Fitting a minibinder to an EthD domain

How do you grip a surface that is part grease, part charge and part exposed backbone? This site on an EthD domain-containing protein from leotiomyceta mixes all three, and a binder has to repay the cost of stripping water from any polar group it covers.

The target sequence: MTYTVTVLYPNEVEAKYNYEYYLSHHMPLVDKHWKKYNLQGWNVLKFGPGPTEDRIPYSFGCTLFFEDERAVKRAFEGPEAGDVLGDIENFSNKQPSFLFGEQIGTGGSVGGD

The starting design, an 84-residue minibinder: MSKKEILSALMSEFINVLMRKFFEYKGSVSAEEFLRKVLESPEMQEVFRKLDEEFGDEAEELKEFFRMVIRILYESYDRKYENR

In silico complex, binder last:
Amino acid sequence: MTYTVTVLYPNEVEAKYNYEYYLSHHMPLVDKHWKKYNLQGWNVLKFGPGPTEDRIPYSFGCTLFFEDERAVKRAFEGPEAGDVLGDIENFSNKQPSFLFGEQIGTGGSVGGD
Amino acid sequence: MSKKEILSALMSEFINVLMRKFFEYKGSVSAEEFLRKVLESPEMQEVFRKLDEEFGDEAEELKEFFRMVIRILYESYDRKYENR
């Protein structure tokens, strides 16, 4: 069962985010380090104007799609996790929120079946 | 309610506590003090208590996983701020 890690960065007026570093360095670093643990894909989403004082709780984030829960555990307990997690301060002055969970559904497949 | 859902919630709570401490201290205390503050924090102790409550005999394997992640982040902190 595909297992996911969603990482969301808060929408706060004092937040400072380097989106270029995130897209050009951090996410490639994650992909490079965790592909061997069966990281199968990821996306990056921006949810609105941020950082602002509006009611949207998060400004941007990613979801990582792993083969299964075991793959996520191997990635986080592996020697590369320190580099991945430690890199966050290079693009964010705010701690992200992490959400772990199973992918319980997906769409967009069209079957000729 | 399932053990898988409880585990997902605890993994989320665990990593969020750990990253909060990392961001709070990043370089302002020694790596050893960072480790001590993580392990002694009420929030982290609560995560470990919940593992025992929810998983009983299975909790020890999960605790070892959490301890490994803590050690990895401790070593990253040490490398980044103390042992240049």

The binder meets the target mainly through its first and fourth helices. Each round makes swaps in the current lead, the best binder so far. All structures and outcomes here are computed by a model, so they are plausible but unverified.

Problem: Gain, loss or no change from alanine in place of Leu7, tyrosine in place of Arg20 and arginine in place of Lys80?

Solution: A large predicted loss. Binder residue 80 trades its salt bridge with the target's Glu89 for one with Asp87. Ala7 gives up a marginal contact, and Tyr20 adds a backbone hydrogen bond to the target's Gln95. No single swap can be blamed.

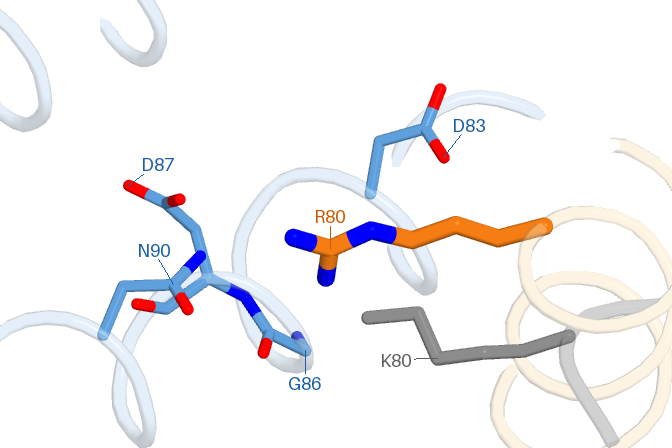
Arginine (orange) in place of Lys80 (gray, from the old binder laid onto the new pose), near target Asp83, Gly86, Asp87 and Asn90 (blue). In every panel, a dashed line is a polar contact in that particular model; the text counts only contacts that most of the models share.

Problem: May I ask whether tryptophan in place of Phe65 is bad news for binding?

Solution: Yes, very bad news, the model predicts. On the fourth helix, phenylalanine rests against the target's Lys73, Phe76 and Glu77. Tryptophan gains a hydrogen bond to Glu77 but leaves Phe76, perhaps because its larger ring fits poorly.

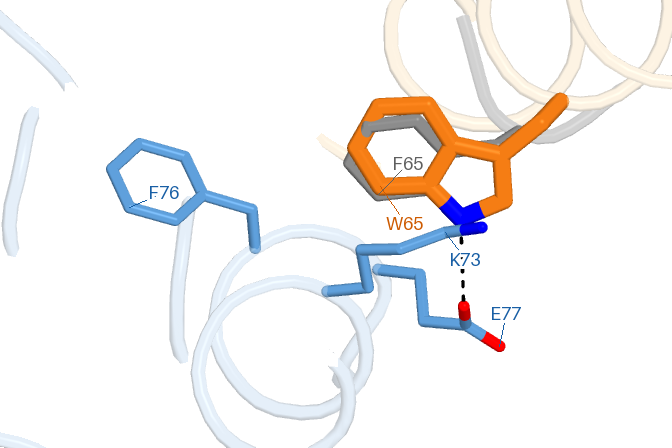
Tryptophan in place of Phe65, with target Lys73, Phe76 and Glu77.

Problem: Phenylalanine in place of Ile15, leucine in place of Arg20 and glutamine in place of Phe23: keep or toss?

Solution: Toss; predicted binding worsens sharply. Binder positions 15 and 20 keep their partners. Phe23, however, lay along the target's Ile88, Glu89 and the loop from Asn93 to Pro96, whereas glutamine only grazes Gln95. That makes it the main suspect.

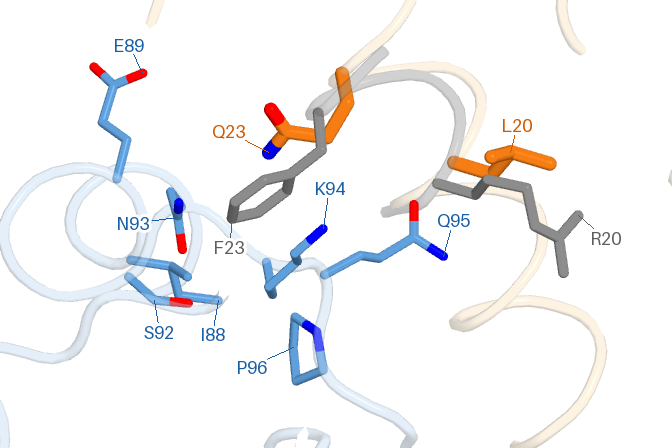
Glutamine in place of Phe23 and leucine in place of Arg20, with target Ile88, Glu89 and Ser92 through Pro96.

Problem: Does the binder bind better with tyrosine in place of Phe22?

Solution: Yes, better, as modelled. This first-helix ring used to just brush the target's Gly86. Tyrosine leans on Glu89 and hydrogen-bonds to it, so the added hydroxyl probably supplies a donor that suits the acid. This becomes the current lead.

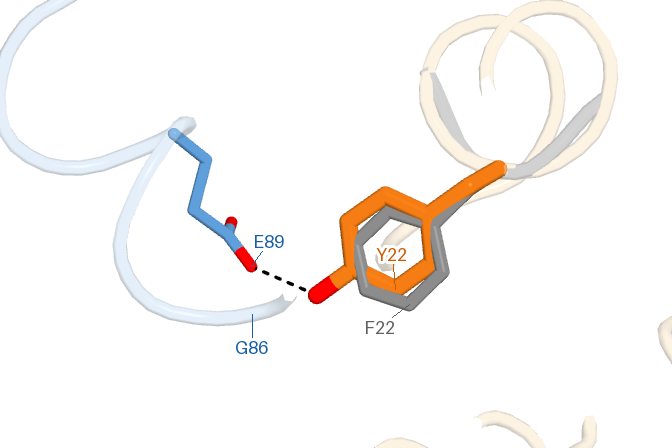
Tyrosine in place of Phe22, with target Gly86 and Glu89.

Problem: Gain, loss or no change from alanine in place of Leu7, glutamate in place of Met11 and asparagine in place of Tyr22?

Solution: A large computed loss. Ala7 again has no steady contact. Glu11 hydrogen-bonds to the target's Tyr3 but brings negative charge near its Glu69, while the short Asn22 loses Glu89. Repulsion and the lost bond may both contribute.

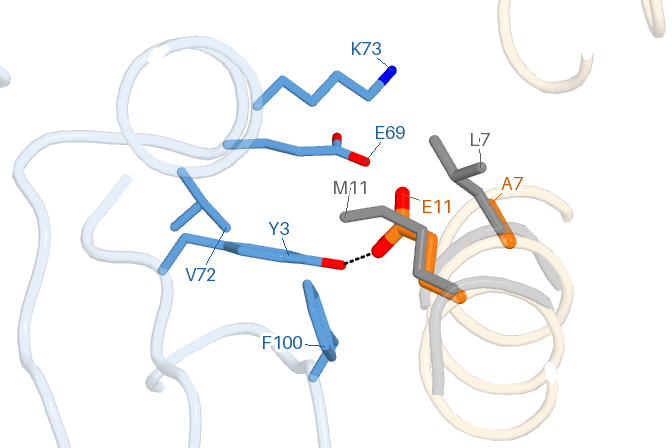
Glutamate in place of Met11 and alanine in place of Leu7, with target Tyr3, Glu69, Val72, Lys73 and Phe100.

Problem: Might methionine in place of Ile15, aspartate in place of Ser41 and asparagine in place of Ile72 be bad news?

Solution: Yes, predicted binding falls. Met15 adds the target's Leu85 to its contacts, and Asp41 sits in a loop off the interface. Asn72 trades packing for hydrogen bonds to the target's backbone at Glu77 and Gly78. The binder's Asn16 and Tyr22 lose some packing, but the cause remains unclear.

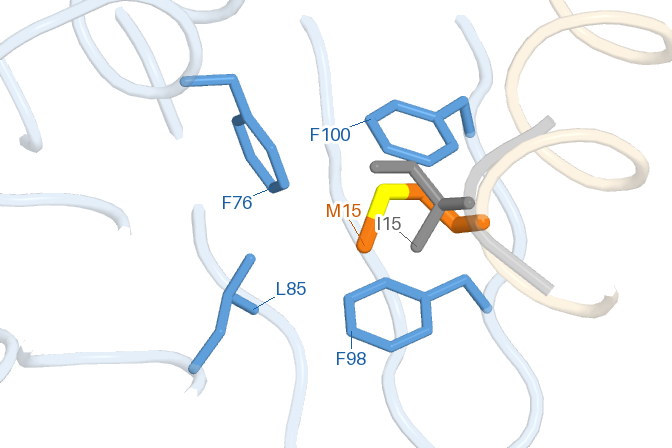
Methionine in place of Ile15, with target Phe76, Leu85, Phe98 and Phe100.

Problem: Keep or toss asparagine in place of Tyr22, methionine in place of Phe23 and threonine in place of Ser76?

Solution: Toss; binding is expected to be far worse. Asn22 lets go of the target's Glu89, Met23 reaches only its Lys94 and Gln95, and Thr76 lacks serine's hydrogen bond to its Gly82. Removing both neighboring rings plausibly does much of the damage.

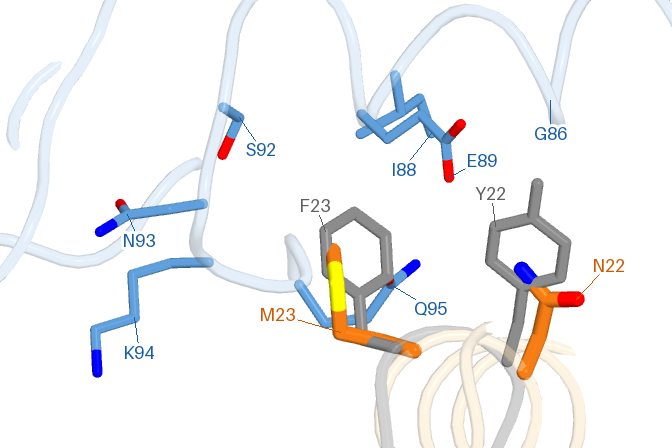
Methionine in place of Phe23 and asparagine in place of Tyr22, with target Gly86, Ile88, Glu89 and Ser92 through Gln95.

Problem: Is binding better with leucine in place of Ile15?

Solution: No, about the same in the model. Both greasy side chains nestle against the target's Phe76, Phe98 and Phe100. Leucine also reaches Leu85, to no evident benefit, and the current lead stands.

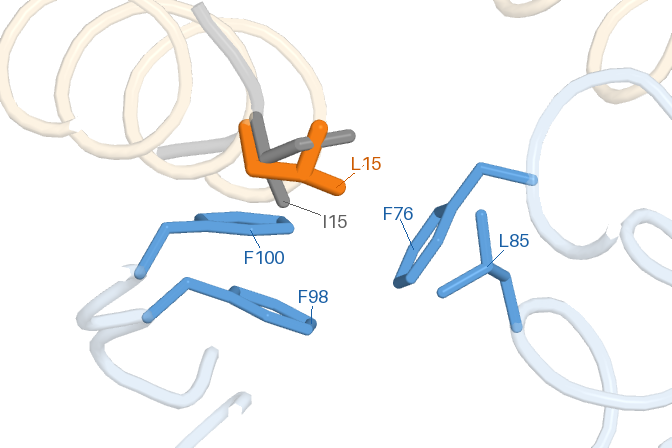
Leucine in place of Ile15, with target Phe76, Leu85, Phe98 and Phe100.

Problem: Gain, loss or no change from tyrosine in place of Phe23?

Solution: No real predicted change, so the current lead stays. Tyrosine hydrogen-bonds to the target's backbone at Glu89 and Ser92 and keeps most of the ring's packing, though not with Ile88. The gains and losses may cancel.

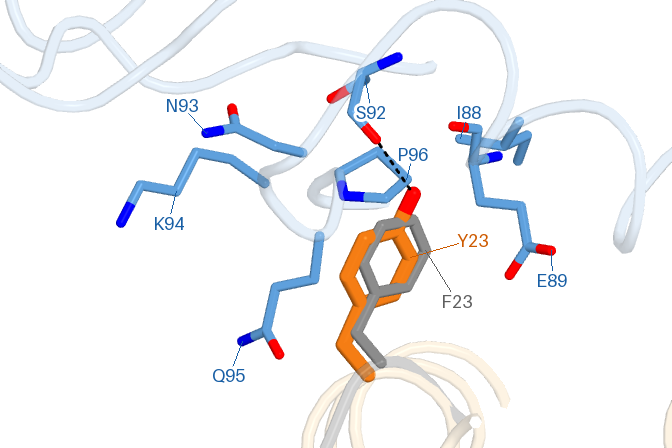
Tyrosine in place of Phe23, with target Ile88, Glu89 and Ser92 through Pro96.

Problem: If you don't mind my asking, is histidine in place of Ser76 bad news?

Solution: No, it is predicted to be neither good nor bad, and serine stays. Histidine preserves the hydrogen bond to the target's Gly82 backbone and also touches Gly86, while the binder's Lys80 loses its own bond to Gly86.

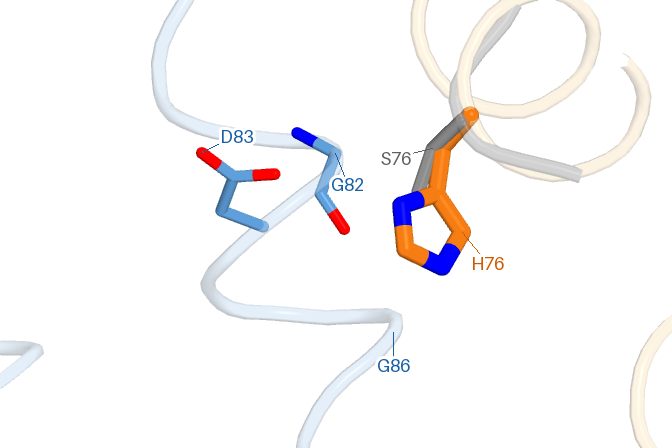
Histidine in place of Ser76, with target Gly82, Asp83 and Gly86.

Problem: Valine in place of Arg20: keep or toss?

Solution: Either, since computed binding hardly moves; arginine stays. Both residues rest on the target's Gln95, which suggests that this first-helix position needs neither length nor charge.

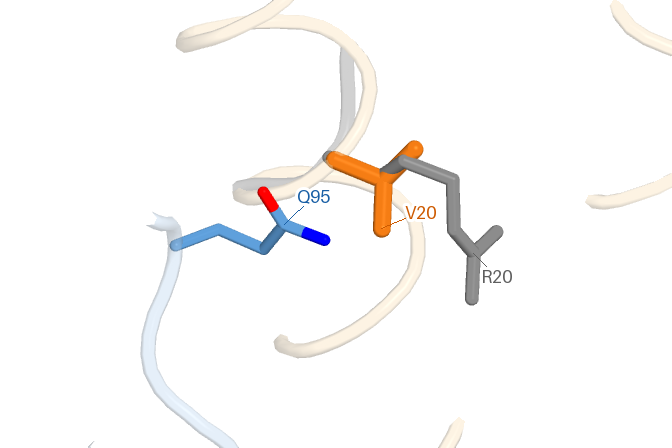
Valine in place of Arg20, with target Gln95.

Problem: Does the binder do better with arginine in place of Lys4?

Solution: No, predicted binding is about level, and lysine stays. At the start of the first helix, either positive side chain forms a salt bridge with the target's Glu102.

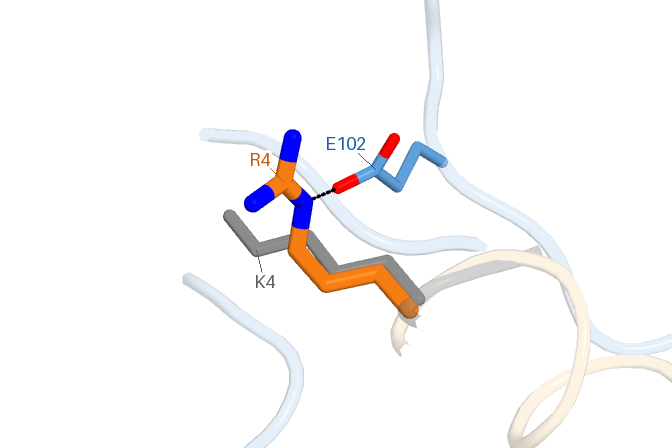
Arginine in place of Lys4, with target Glu102.

Problem: Gain, loss or no change from leucine in place of Met19, glutamate in place of Ile72 and glutamate in place of Lys80?

Solution: A predicted loss. Leu19 shifts from the target's Leu85 to Pro96, and Glu72 from its Glu77 to Pro79. Glu80 turns a salt bridge with the target's Glu89 into a meeting of like charges, a likely contributor.

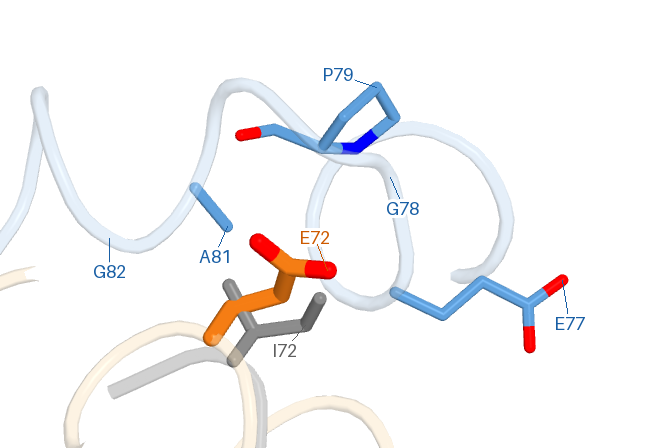
Glutamate in place of Ile72, with target Glu77, Gly78, Pro79, Ala81 and Gly82.

Problem: May I ask whether serine in place of Lys26 is bad news?

Solution: Yes, modelled binding weakens. From the loop after the first helix, lysine lies against the target's Glu89. Serine hydrogen-bonds to that acid instead, but probably cannot replace a long, positively charged neighbor.

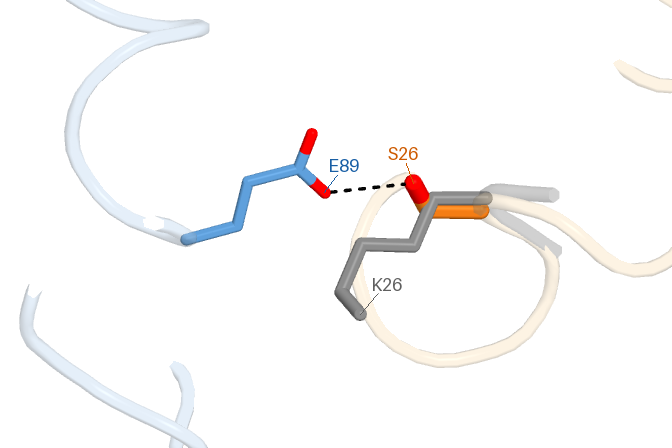
Serine in place of Lys26, with target Glu89.

Problem: Tyrosine in place of Phe23, asparagine in place of Ile72 and alanine in place of Ser76: keep or toss?

Solution: Keep; predicted binding improves, and this becomes the current lead. Tyr23 again bonds to the target's backbone at Glu89 and Ser92, while Asn72 does so at Phe76, Glu77 and Gly78. Ala76 sits on the target's Gly82 without serine's hydrogen bond. Tyr23 alone was neutral and Asn72 appeared in a losing set, so the credit goes to the combination.

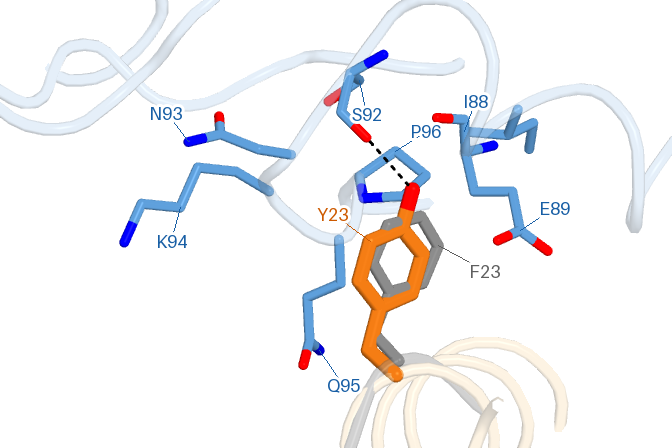
Tyrosine in place of Phe23, with target Ile88, Glu89 and Ser92 through Pro96.

Problem: Does the binder bind better with glutamine in place of Tyr23?

Solution: No, far worse, by prediction. Glutamine abandons the ring's packing and backbone bonds and only skims the target's Gln95. The binder's Tyr22 loses the target's Glu89 too, so the ring may also steady its neighbor.

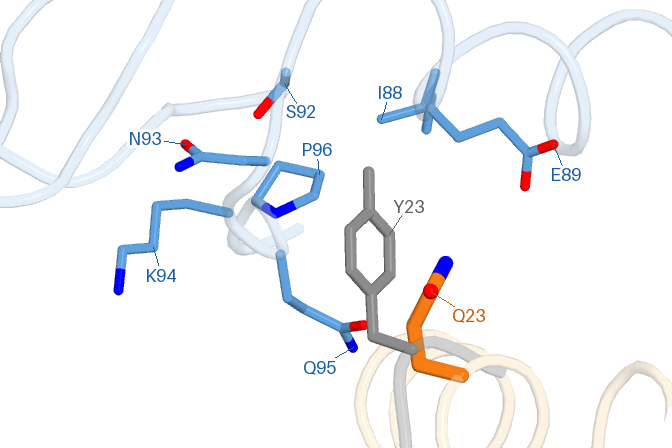
Glutamine in place of Tyr23, with target Ile88, Glu89 and Ser92 through Pro96.

Problem: Gain, loss or no change from leucine in place of Arg20, methionine in place of Arg79 and aspartate in place of Lys80?

Solution: A large predicted loss. Leu20 stays on the target's Gln95, but Met79 and Asp80 give up salt bridges with its Asp83 and Glu89. Removing positive charge opposite these acids is the likeliest explanation.

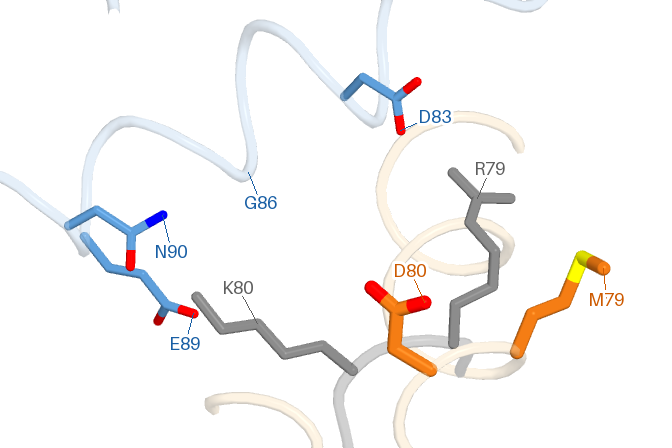
Aspartate in place of Lys80 and methionine in place of Arg79, with target Asp83, Gly86, Glu89 and Asn90.

Problem: Would glutamine in place of Phe65 be bad news for binding?

Solution: Yes, the model expects weaker binding. Glutamine keeps only the target's Glu77, losing Lys73 and Phe76. As with tryptophan, the missing contact with Phe76 may be what hurts.

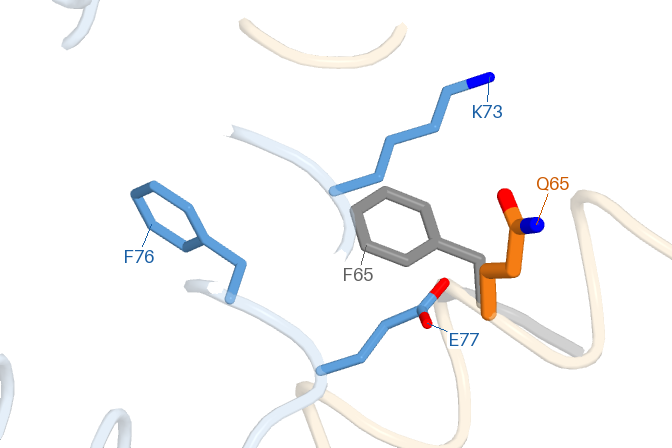
Glutamine in place of Phe65, with target Lys73, Phe76 and Glu77.

The best design overall carries tyrosines in place of Phe22 and Phe23, asparagine in place of Ile72 and alanine in place of Ser76. It is predicted to bind far better than the start, with a confidently modelled interface.

Its sequence: MSKKEILSALMSEFINVLMRKYYEYKGSVSAEEFLRKVLESPEMQEVFRKLDEEFGDEAEELKEFFRMVIRNLYEAYDRKYENR

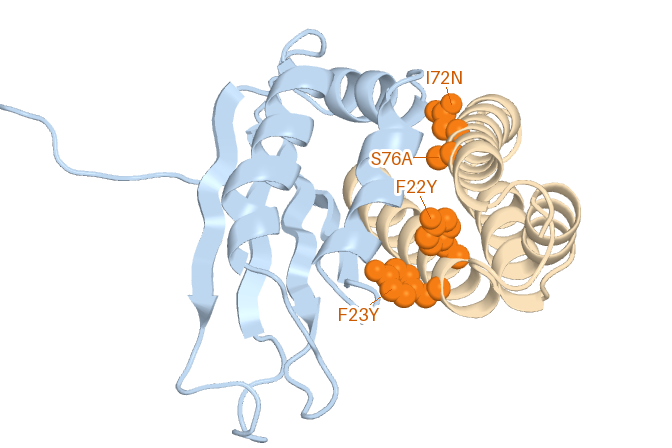
The final complex, target pale blue and binder pale orange, with side chains that differ from the start as orange spheres.

What does this target want? The predictions favor greasy side chains against its Phe76, Phe98 and Phe100, with isoleucine or leucine at binder position 15 and phenylalanine at 65. They favor an aromatic ring at binder position 23, along the target's loop, and tyrosine at 22 to bond with its Glu89. Positive residues at binder positions 4, 26, 79 and 80 complement the target's acids, though the evidence for 79 and 80 comes only from combined swaps. Asparagine at 72 and alanine at 76 are supported only as a set with Tyr23, and position 20 looks tolerant. The predictions argue against losing the ring at binder position 23, putting tryptophan or glutamine at 65, shortening Lys26 to serine and, more tentatively, placing acids near the target's Glu69 or Glu89.